Sequence edits in a minibinder against an M48 family metallopeptidase

The target was an M48 family metallopeptidase from Eubacteriales.

Target sequence: MRSWEDKNSMKKFTETEIAELKKLAKKYIPGRVAYYAALIPVSYGRIAIRCQKTRWGSCSQKGNLNFNCLLMKLPPEIIDYVVVHELCHRLQMNHSRLFWAEVEKVLPDYKKRRKWLKEFRF

Starting binder sequence: SEEERERARERAFRLLRRFRRRDQRSARRFNRRSARLSPGARRRLERRHQAAVRAGRSRMYRLAAAIGGLDDDEIGDVLNPL

In silico complex, binder last:
């Protein structure tokens, strides 16, 4: 099994670049979260932008959302997929067919976006 | 001590990863079982599955925090991977 780090190494980015990506993500991602949260609909807690080497995003039990600043290097439709994915965990906590049904309601083409992200390398 | 704290955190992360694997298997089992059911029976299985998932995850959040001092974000990072 490949680790997230093997595919998306943070070593490729300077501290300055990371700071810029973090700033961009903090400006851009909350609007996308609010937009999709209204469509699903679901509530959520705080949004945090992180640049850790573990995940593209996550959703805690309390509904707090975390997003990797490296998302800002990805196409907008892929950023949206990650946002929708994390918000749908507010309805379905694991990746059963019920979870993917919720994602599909919002993003009928989610399979293409998911495939793109699985295959993406920096 | 700091060493004891770090070992406790490592134990908590291992517990979470093990739970995640079991949770993934549970989701696959649910998919197979629900596919064979009538609409009414499917809805009942869905409710039972969601309740079990919620209960198991709630327990895991409490346990990981107690064992390793992990916060909500750290636990969520393991349990909701993308």
């Amino acid at each position: 099994m490949r680790s997230w780090e093997d595919k998306n190494s943070m070593k490729k980015f300077t501290e300055t670049e990371i700071a810029e990506l973090k700033k961009l993500a903090k400006k851009y991602i909350p609007g996308r979260v609010a937009y999709y949260a209204a469509l699903i609909p679901v509530s959520y807690g705080r949004i945090a932008i992180r640049c850790q080497k573990t995940r593209w995003g996550s959703c805690s039990q309390k509904g707090n959302l975390n997003f990797n600043c490296l998302l800002m290097k990805l196409p907008p439709e892929i950023i949206d997929y990650v946002v929708v994915h994390e918000l749908c965990h507010r309805l379905q906590m694991n990746h059963s067919r019920l979870f993917w049904a919720e994602v599909e309601k919002v993003l009928p083409d989610y399979k293409k976006r998911r495939k793109w992200l699985k295959e993406f390398r920096f | 001590s700091e060493e004891e704290r770090e070992r406790a955190r490592e134990r908590a992360f291992r517990l979470l990863r093990r739970f995640r694997r079991r949770d993934q298997r549970s989701a696959r089992r649910f998919n197979r079982r629900s596919a064979r059911l009538s609409p009414g029976a499917r809805r009942r299985l869905e409710r039972r599955h969601q309740a079990a998932v919620r209960a198991g995850r709630s327990r895991m959040y409490r346990l990981a925090a107690a064992i390793g001092g992990l916060d909500d974000d750290e636990i969520g990072d393991v349990l909701n991977p993308l």

All structures and binding outcomes described here were computed, not measured.

Round 1. Against the running best, the starting design, the N31Q/S58Y/N80G variant lost heavily on predicted affinity. Binder N31 had hydrogen-bonded to the backbone of target R97, the backbone of binder S58 to target Q61, and binder N80, in the C-terminal loop, to the backbone of target C59. The variant could not be placed reliably, and no single edit could be blamed.

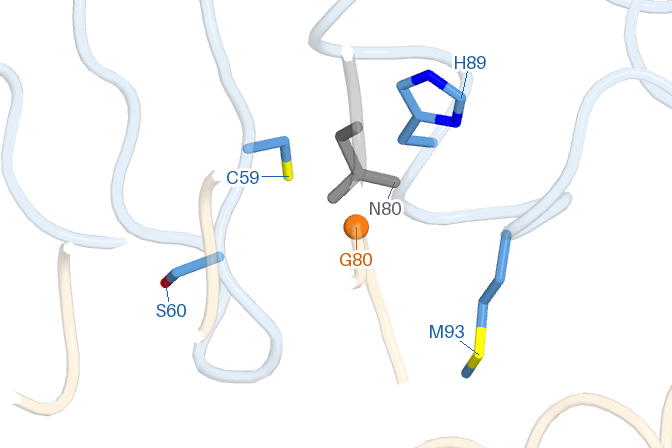
N80G overlaid on the earlier design's pose, with the old side chain gray, the new one orange, and target C59, S60, H89 and M93 blue. Throughout, dashed lines are the polar contacts of just the one model drawn; the text counts only contacts that most of the models share.

Round 2. The L82D variant was predicted to engage the target less strongly than the running best did. The binder's terminal leucine had paired backbones with target W56 and rested against W56, V82 and H85. Aspartate only grazed the target, and binder V53, R54 and P81 also lost packing. A short, charged side chain probably suited this partly nonpolar site poorly.

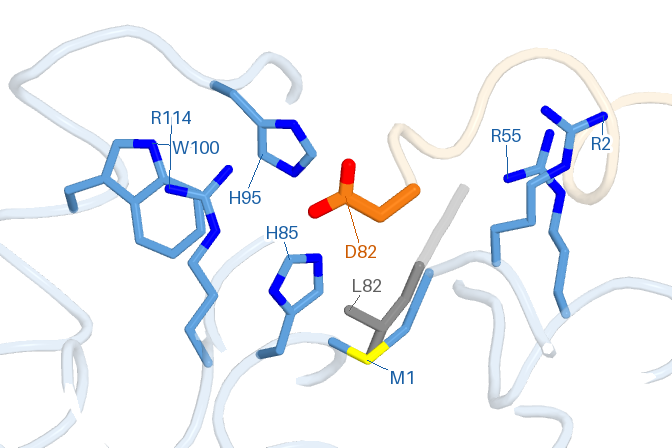
L82D, with target residues including R55, H85 and H95.

Round 3. Predicted affinity after N31D/H49Y stood above that of the running best, and both edits were carried forward. In binder helix 1, D31 preserved the asparagine's contacts with target S96 and R97. In helix 2, Y49 hydrogen-bonded to target N94, which histidine had scarcely reached. Tyrosine's longer reach was a plausible cause, although neither edit was tried alone.

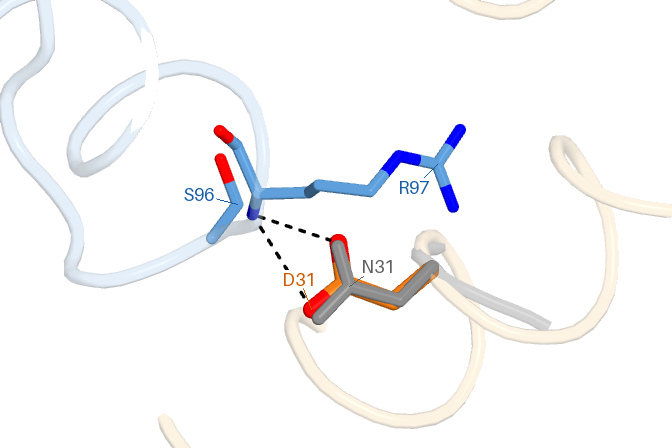
N31D, with target S96 and R97.

Round 4. The binder carrying E46Y fell far short of the running best in modelled binding. E46, in binder helix 2, had lain against target L98, whereas the variant had no dependable binding mode. Although an aromatic ring can pack well on leucine, this one may have been too bulky for the space.

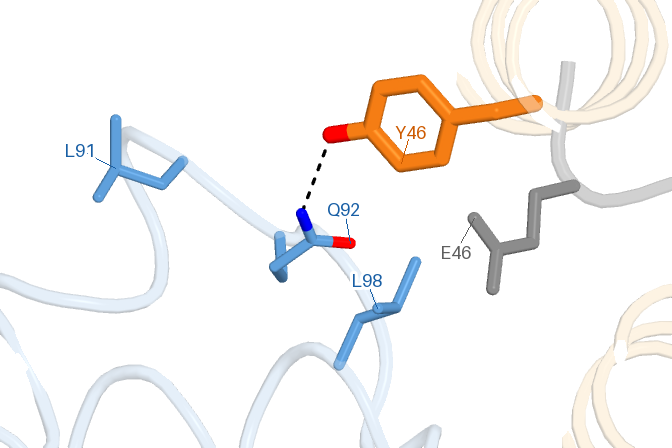
E46Y, with target L91, Q92 and L98.

Round 5. If tested, Y49N/L82Q would be expected to come out behind the running best. The shorter N49 lost the hydrogen bond to target N94, and neighboring binder Q50 changed partners. Q82 kept the backbone pairing with target W56 and G57 and added hydrogen bonds to Y81 and H85. These new bonds apparently did not make up for losing tyrosine, leucine or both.

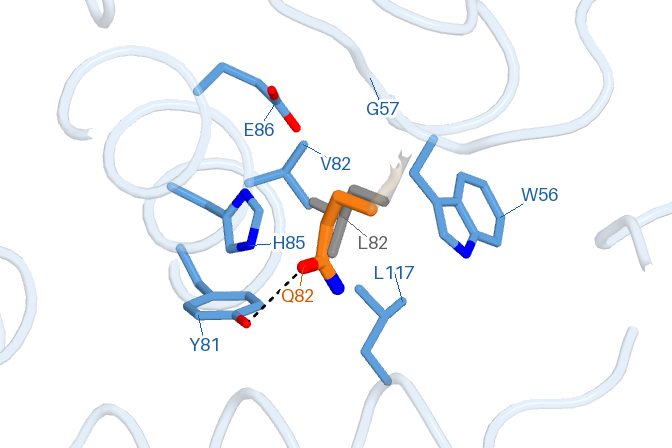
L82Q, with target residues including W56, G57, Y81, V82 and H85.

Round 6. With D72E introduced, computed affinity held roughly steady, and the edit was not kept. In binder helix 3, glutamate retained the aspartate's contacts with target S60 and K62 and added hydrogen bonds to the backbone of Q61 and K62. Either acid seemed acceptable, and the added bonds brought no evident benefit.

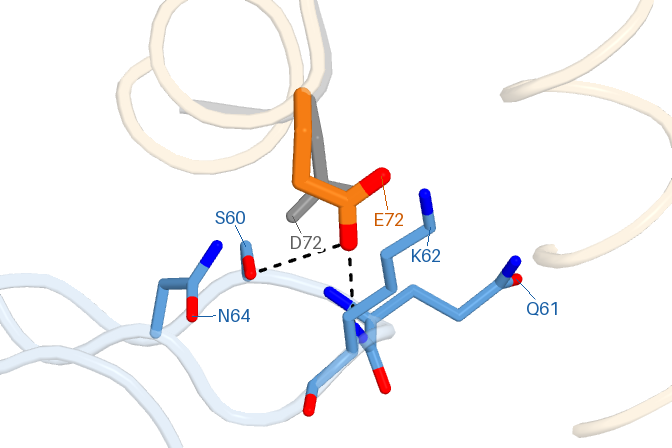
D72E, with target S60, Q61, K62 and N64.

Round 7. Against the running best, the L82R variant lost by a wide margin on predicted affinity. Leucine had nestled against target W56, V82 and H85, but arginine yielded no credible complex. Together with L82D, this suggested that the site disfavored a side chain of either charge.

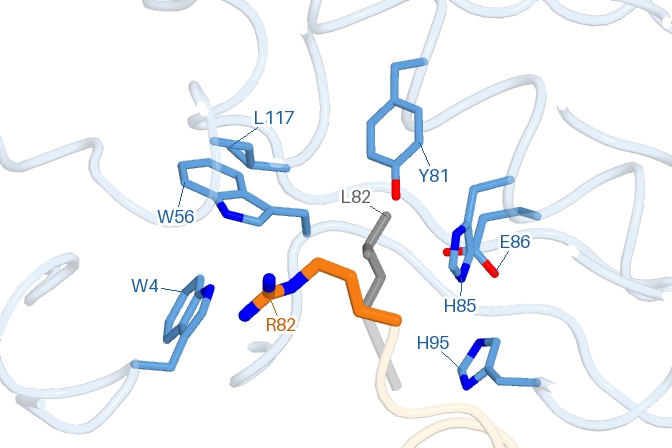
L82R, with target residues including W56, Y81, H85 and E86.

Round 8. The R42Y variant engaged the target less strongly in the model than the running best did. The edit removed a positive charge in binder helix 2 from the vicinity of target R97, but tyrosine only brushed target L98. Binder S34 lost its hydrogen bond to R97, and binder F30 and Q50 lost packing while Y49 gained some. These shifts may have outweighed any relief of repulsion.

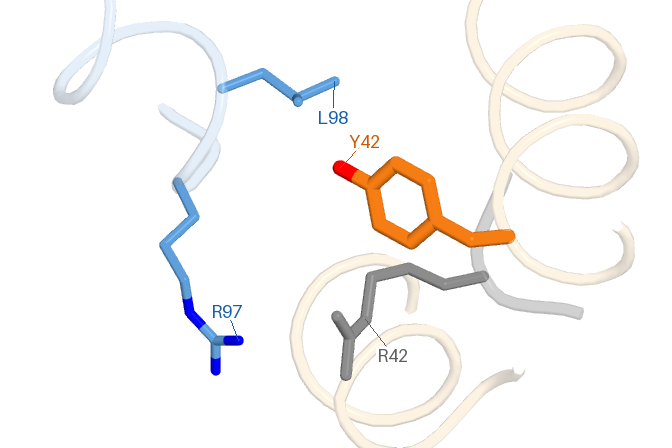
R42Y, with target R97 and L98.

Round 9. Computed affinity after F30D/Y61H/D73L stood far below that of the running best. Binder F30 had covered target S96 and L98, binder Y61 had bonded to target Q61, and binder D73 had formed salt bridges with target R46 and R50. The variant's placement was uncertain; lost nonpolar packing and lost charge pairing were both possible causes.

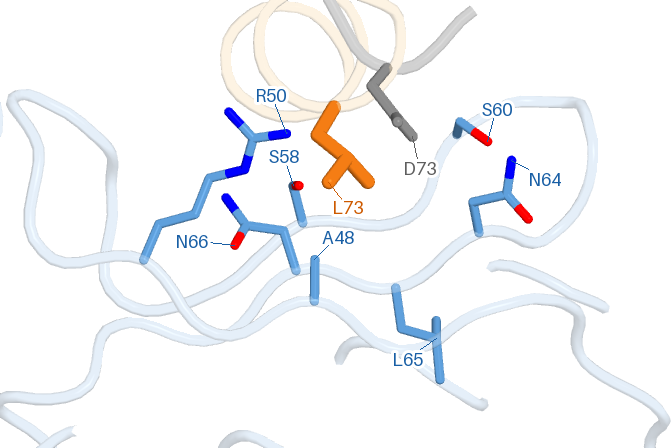
D73L, with target residues including R50, N64 and N66.

Round 10. The binder carrying D31F/E46D/R57K greatly underperformed the running best in predicted binding. Binder D31 and R57 had hydrogen-bonded to the target backbone at R97 and M93, respectively, and binder E46 had contacted target L98. Phenylalanine's side chain could not make such a bond, and the other edits shortened reach, but no reliable structure emerged to distinguish these effects.

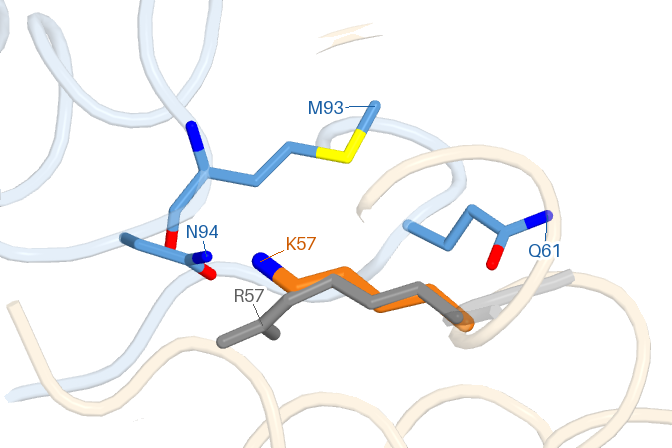
R57K overlaid on the earlier design's pose, with target Q61, M93 and N94.

Round 11. E46F/S58D was expected to come out far behind the running best. Binder E46 had leaned on target L98, while binder S58 had hardly met target Q61. The variant found no well-defined position. Its resemblance to E46Y pointed to the ring at position 46, though the new charge at 58 may have contributed.

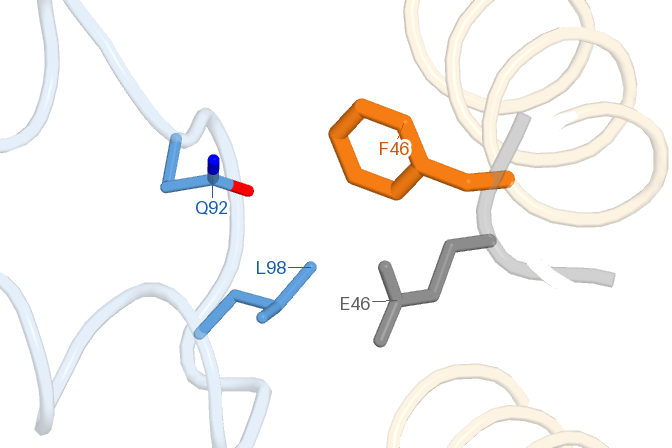
E46F, with target Q92 and L98.

Round 12. With D77E/L82A introduced, predicted affinity fell. In binder helix 3, the longer E77 left target R50 and S58 for a salt bridge with K53 and hydrogen bonds to T54. Binder A82 kept the backbone pairing with target G57 but lost the contacts with W56, V82 and H85. Alanine was probably too small for that site, although its effect was not isolated.

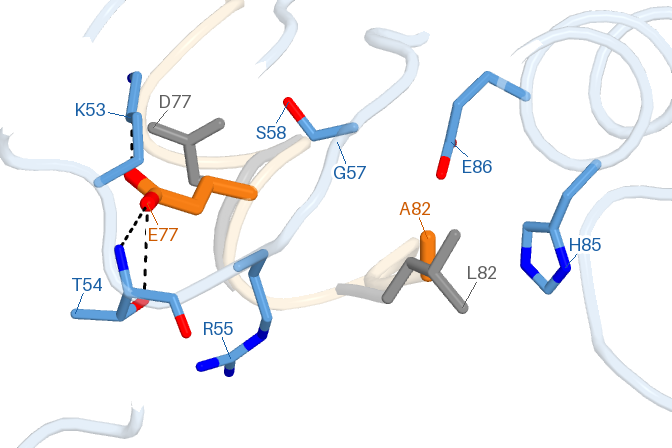
L82A and D77E, with target residues including K53, T54, R55, G57 and H85.

Round 13. Against the running best, the Q50V/R57L/D77S variant won on predicted affinity, and all three edits were kept. V50 gave up a hydrogen bond to target Q92. L57, in binder helix 2, lost the bond to the backbone of target M93 but still packed against that residue. S77 exchanged the salt bridge with target R50 and the bond to target S58 for an added hydrogen bond to R55. Leucine may have suited the nonpolar methionine, but the contacts did not clearly explain the gain.

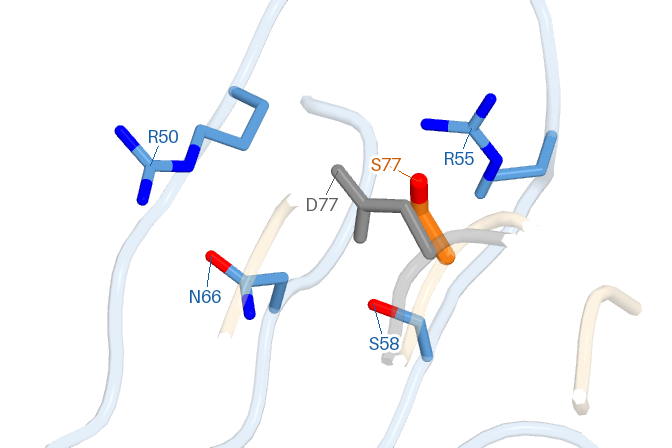
D77S, with target R50, R55, S58 and N66.

Round 14. The D31W/D73Y variant was predicted to engage the target far less strongly than the running best did. Binder D31 had bonded to target R97, and binder D73 to target R46, R50 and N66. No trustworthy complex was obtained, plausibly because large neutral rings had replaced small acids facing arginines.

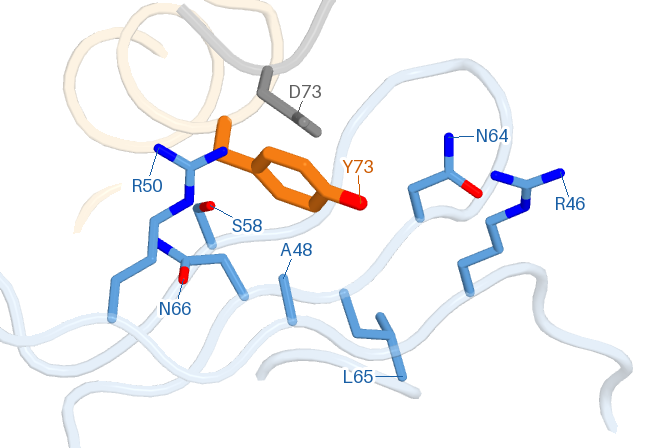
D73Y, with target residues including R46, R50 and N66.

Round 15. Modelled affinity after A27D/Y49S/Y61T stood far below that of the running best. Binder A27 had sat against target S96, and the two tyrosines had hydrogen-bonded to target N94 and Q61. The variant's contacts could not be assigned. Aspartate may have crowded S96, and serine and threonine were probably too short to stand in for tyrosine.

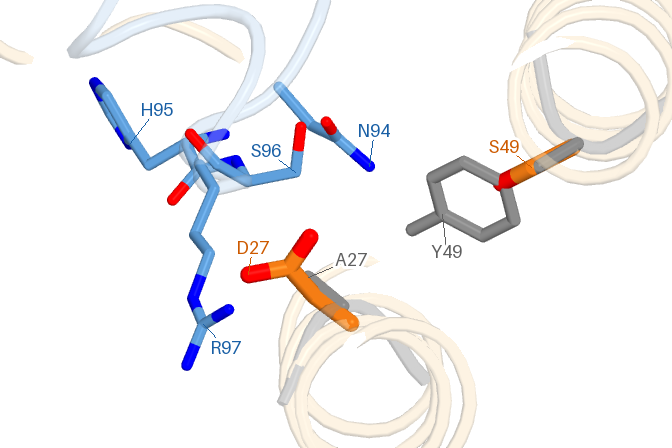
A27D and Y49S overlaid on the earlier design's pose, with target N94, H95, S96 and R97.

Round 16. The binder carrying V50Q/N80S roughly matched the running best in predicted binding and was not retained. Like valine, Q50 made only glancing contact. S80 hydrogen-bonded to target H89, whereas asparagine had packed there and bonded to the backbone of target M93. Both positions appeared to allow some variation, unless opposing effects cancelled.

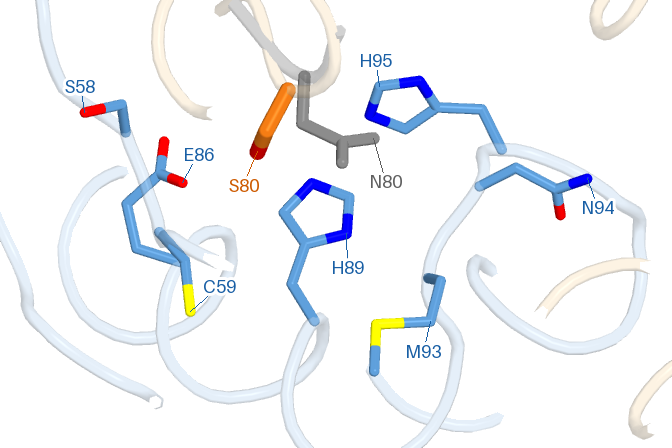
N80S, with target residues including C59, H89 and M93.

Round 17. If tested, D31T would be expected to come out far behind the running best. Aspartate had packed against target S96 and R97 and bonded to the R97 backbone. Threonine merely skimmed R97, and binder F30 lost its packing on S96. The branched side chain probably could not reproduce the hydrogen-bond geometry shared by aspartate and asparagine.

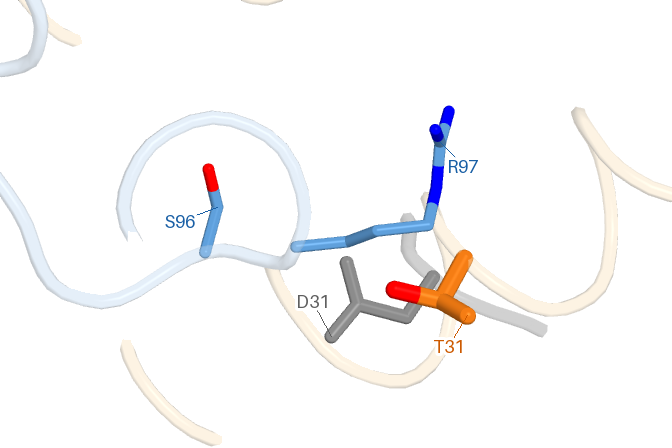
D31T, with target S96 and R97.

Round 18. With L57H introduced, predicted affinity rose, and the edit was kept. Histidine lay against target M93 as leucine had. Elsewhere, binder R54 gained a hydrogen bond to the backbone of target L91, and binder L82 lost its packing on target Y81. A favorable fit between ring and methionine was possible, but the contacts did not settle the cause.

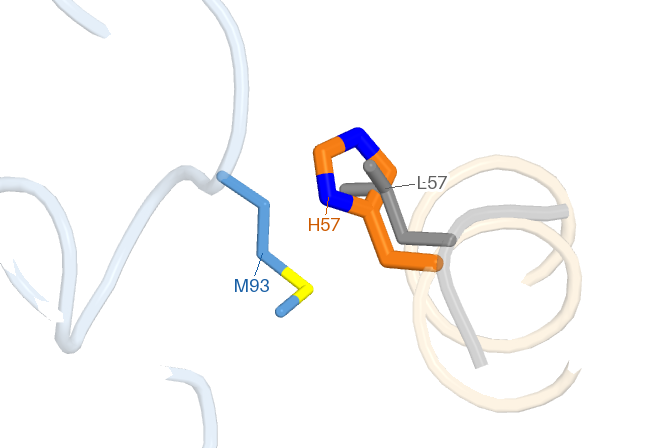
L57H, with target M93.

The best design overall came from round 18. It carried N31D/H49Y/Q50V/R57H/D77S, had a confidently modelled interface, and was predicted to bind far better than the starting design.

Final binder sequence: SEEERERARERAFRLLRRFRRRDQRSARRFDRRSARLSPGARRRLERRYVAAVRAGHSRMYRLAAAIGGLDDDEIGSVLNPL

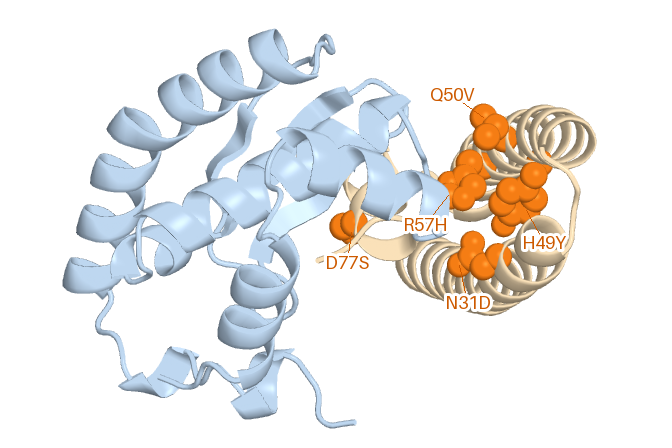
The final complex, with the target pale blue, the binder pale orange, and side chains that differ from the start as orange spheres.

Along target M93 to L98, the predictions favored a binder with a short hydrogen-bond acceptor such as aspartate at 31, tyrosine at 49 to reach target N94, and histidine at 57 against target M93. Glutamate at 46 and arginine at 42 were each preferred to tyrosine. At the binder's C-terminus, they favored leucine at 82, with its backbone paired to target W56 and G57 and its side chain against V82 and H85. Support for a small residue at 27, aromatic residues at 30 and 61, serine at 77, and an acid at 73 facing target R46 and R50 came only from combined edits. Binder position 72 accepted either acid, and 50 and 80 appeared to allow some latitude. The predictions argued against threonine at 31, aromatic rings at 46 and charged side chains at 82, and less directly against large rings at 31 and alanine at 82. Extra hydrogen bonds alone did not reliably improve predicted binding.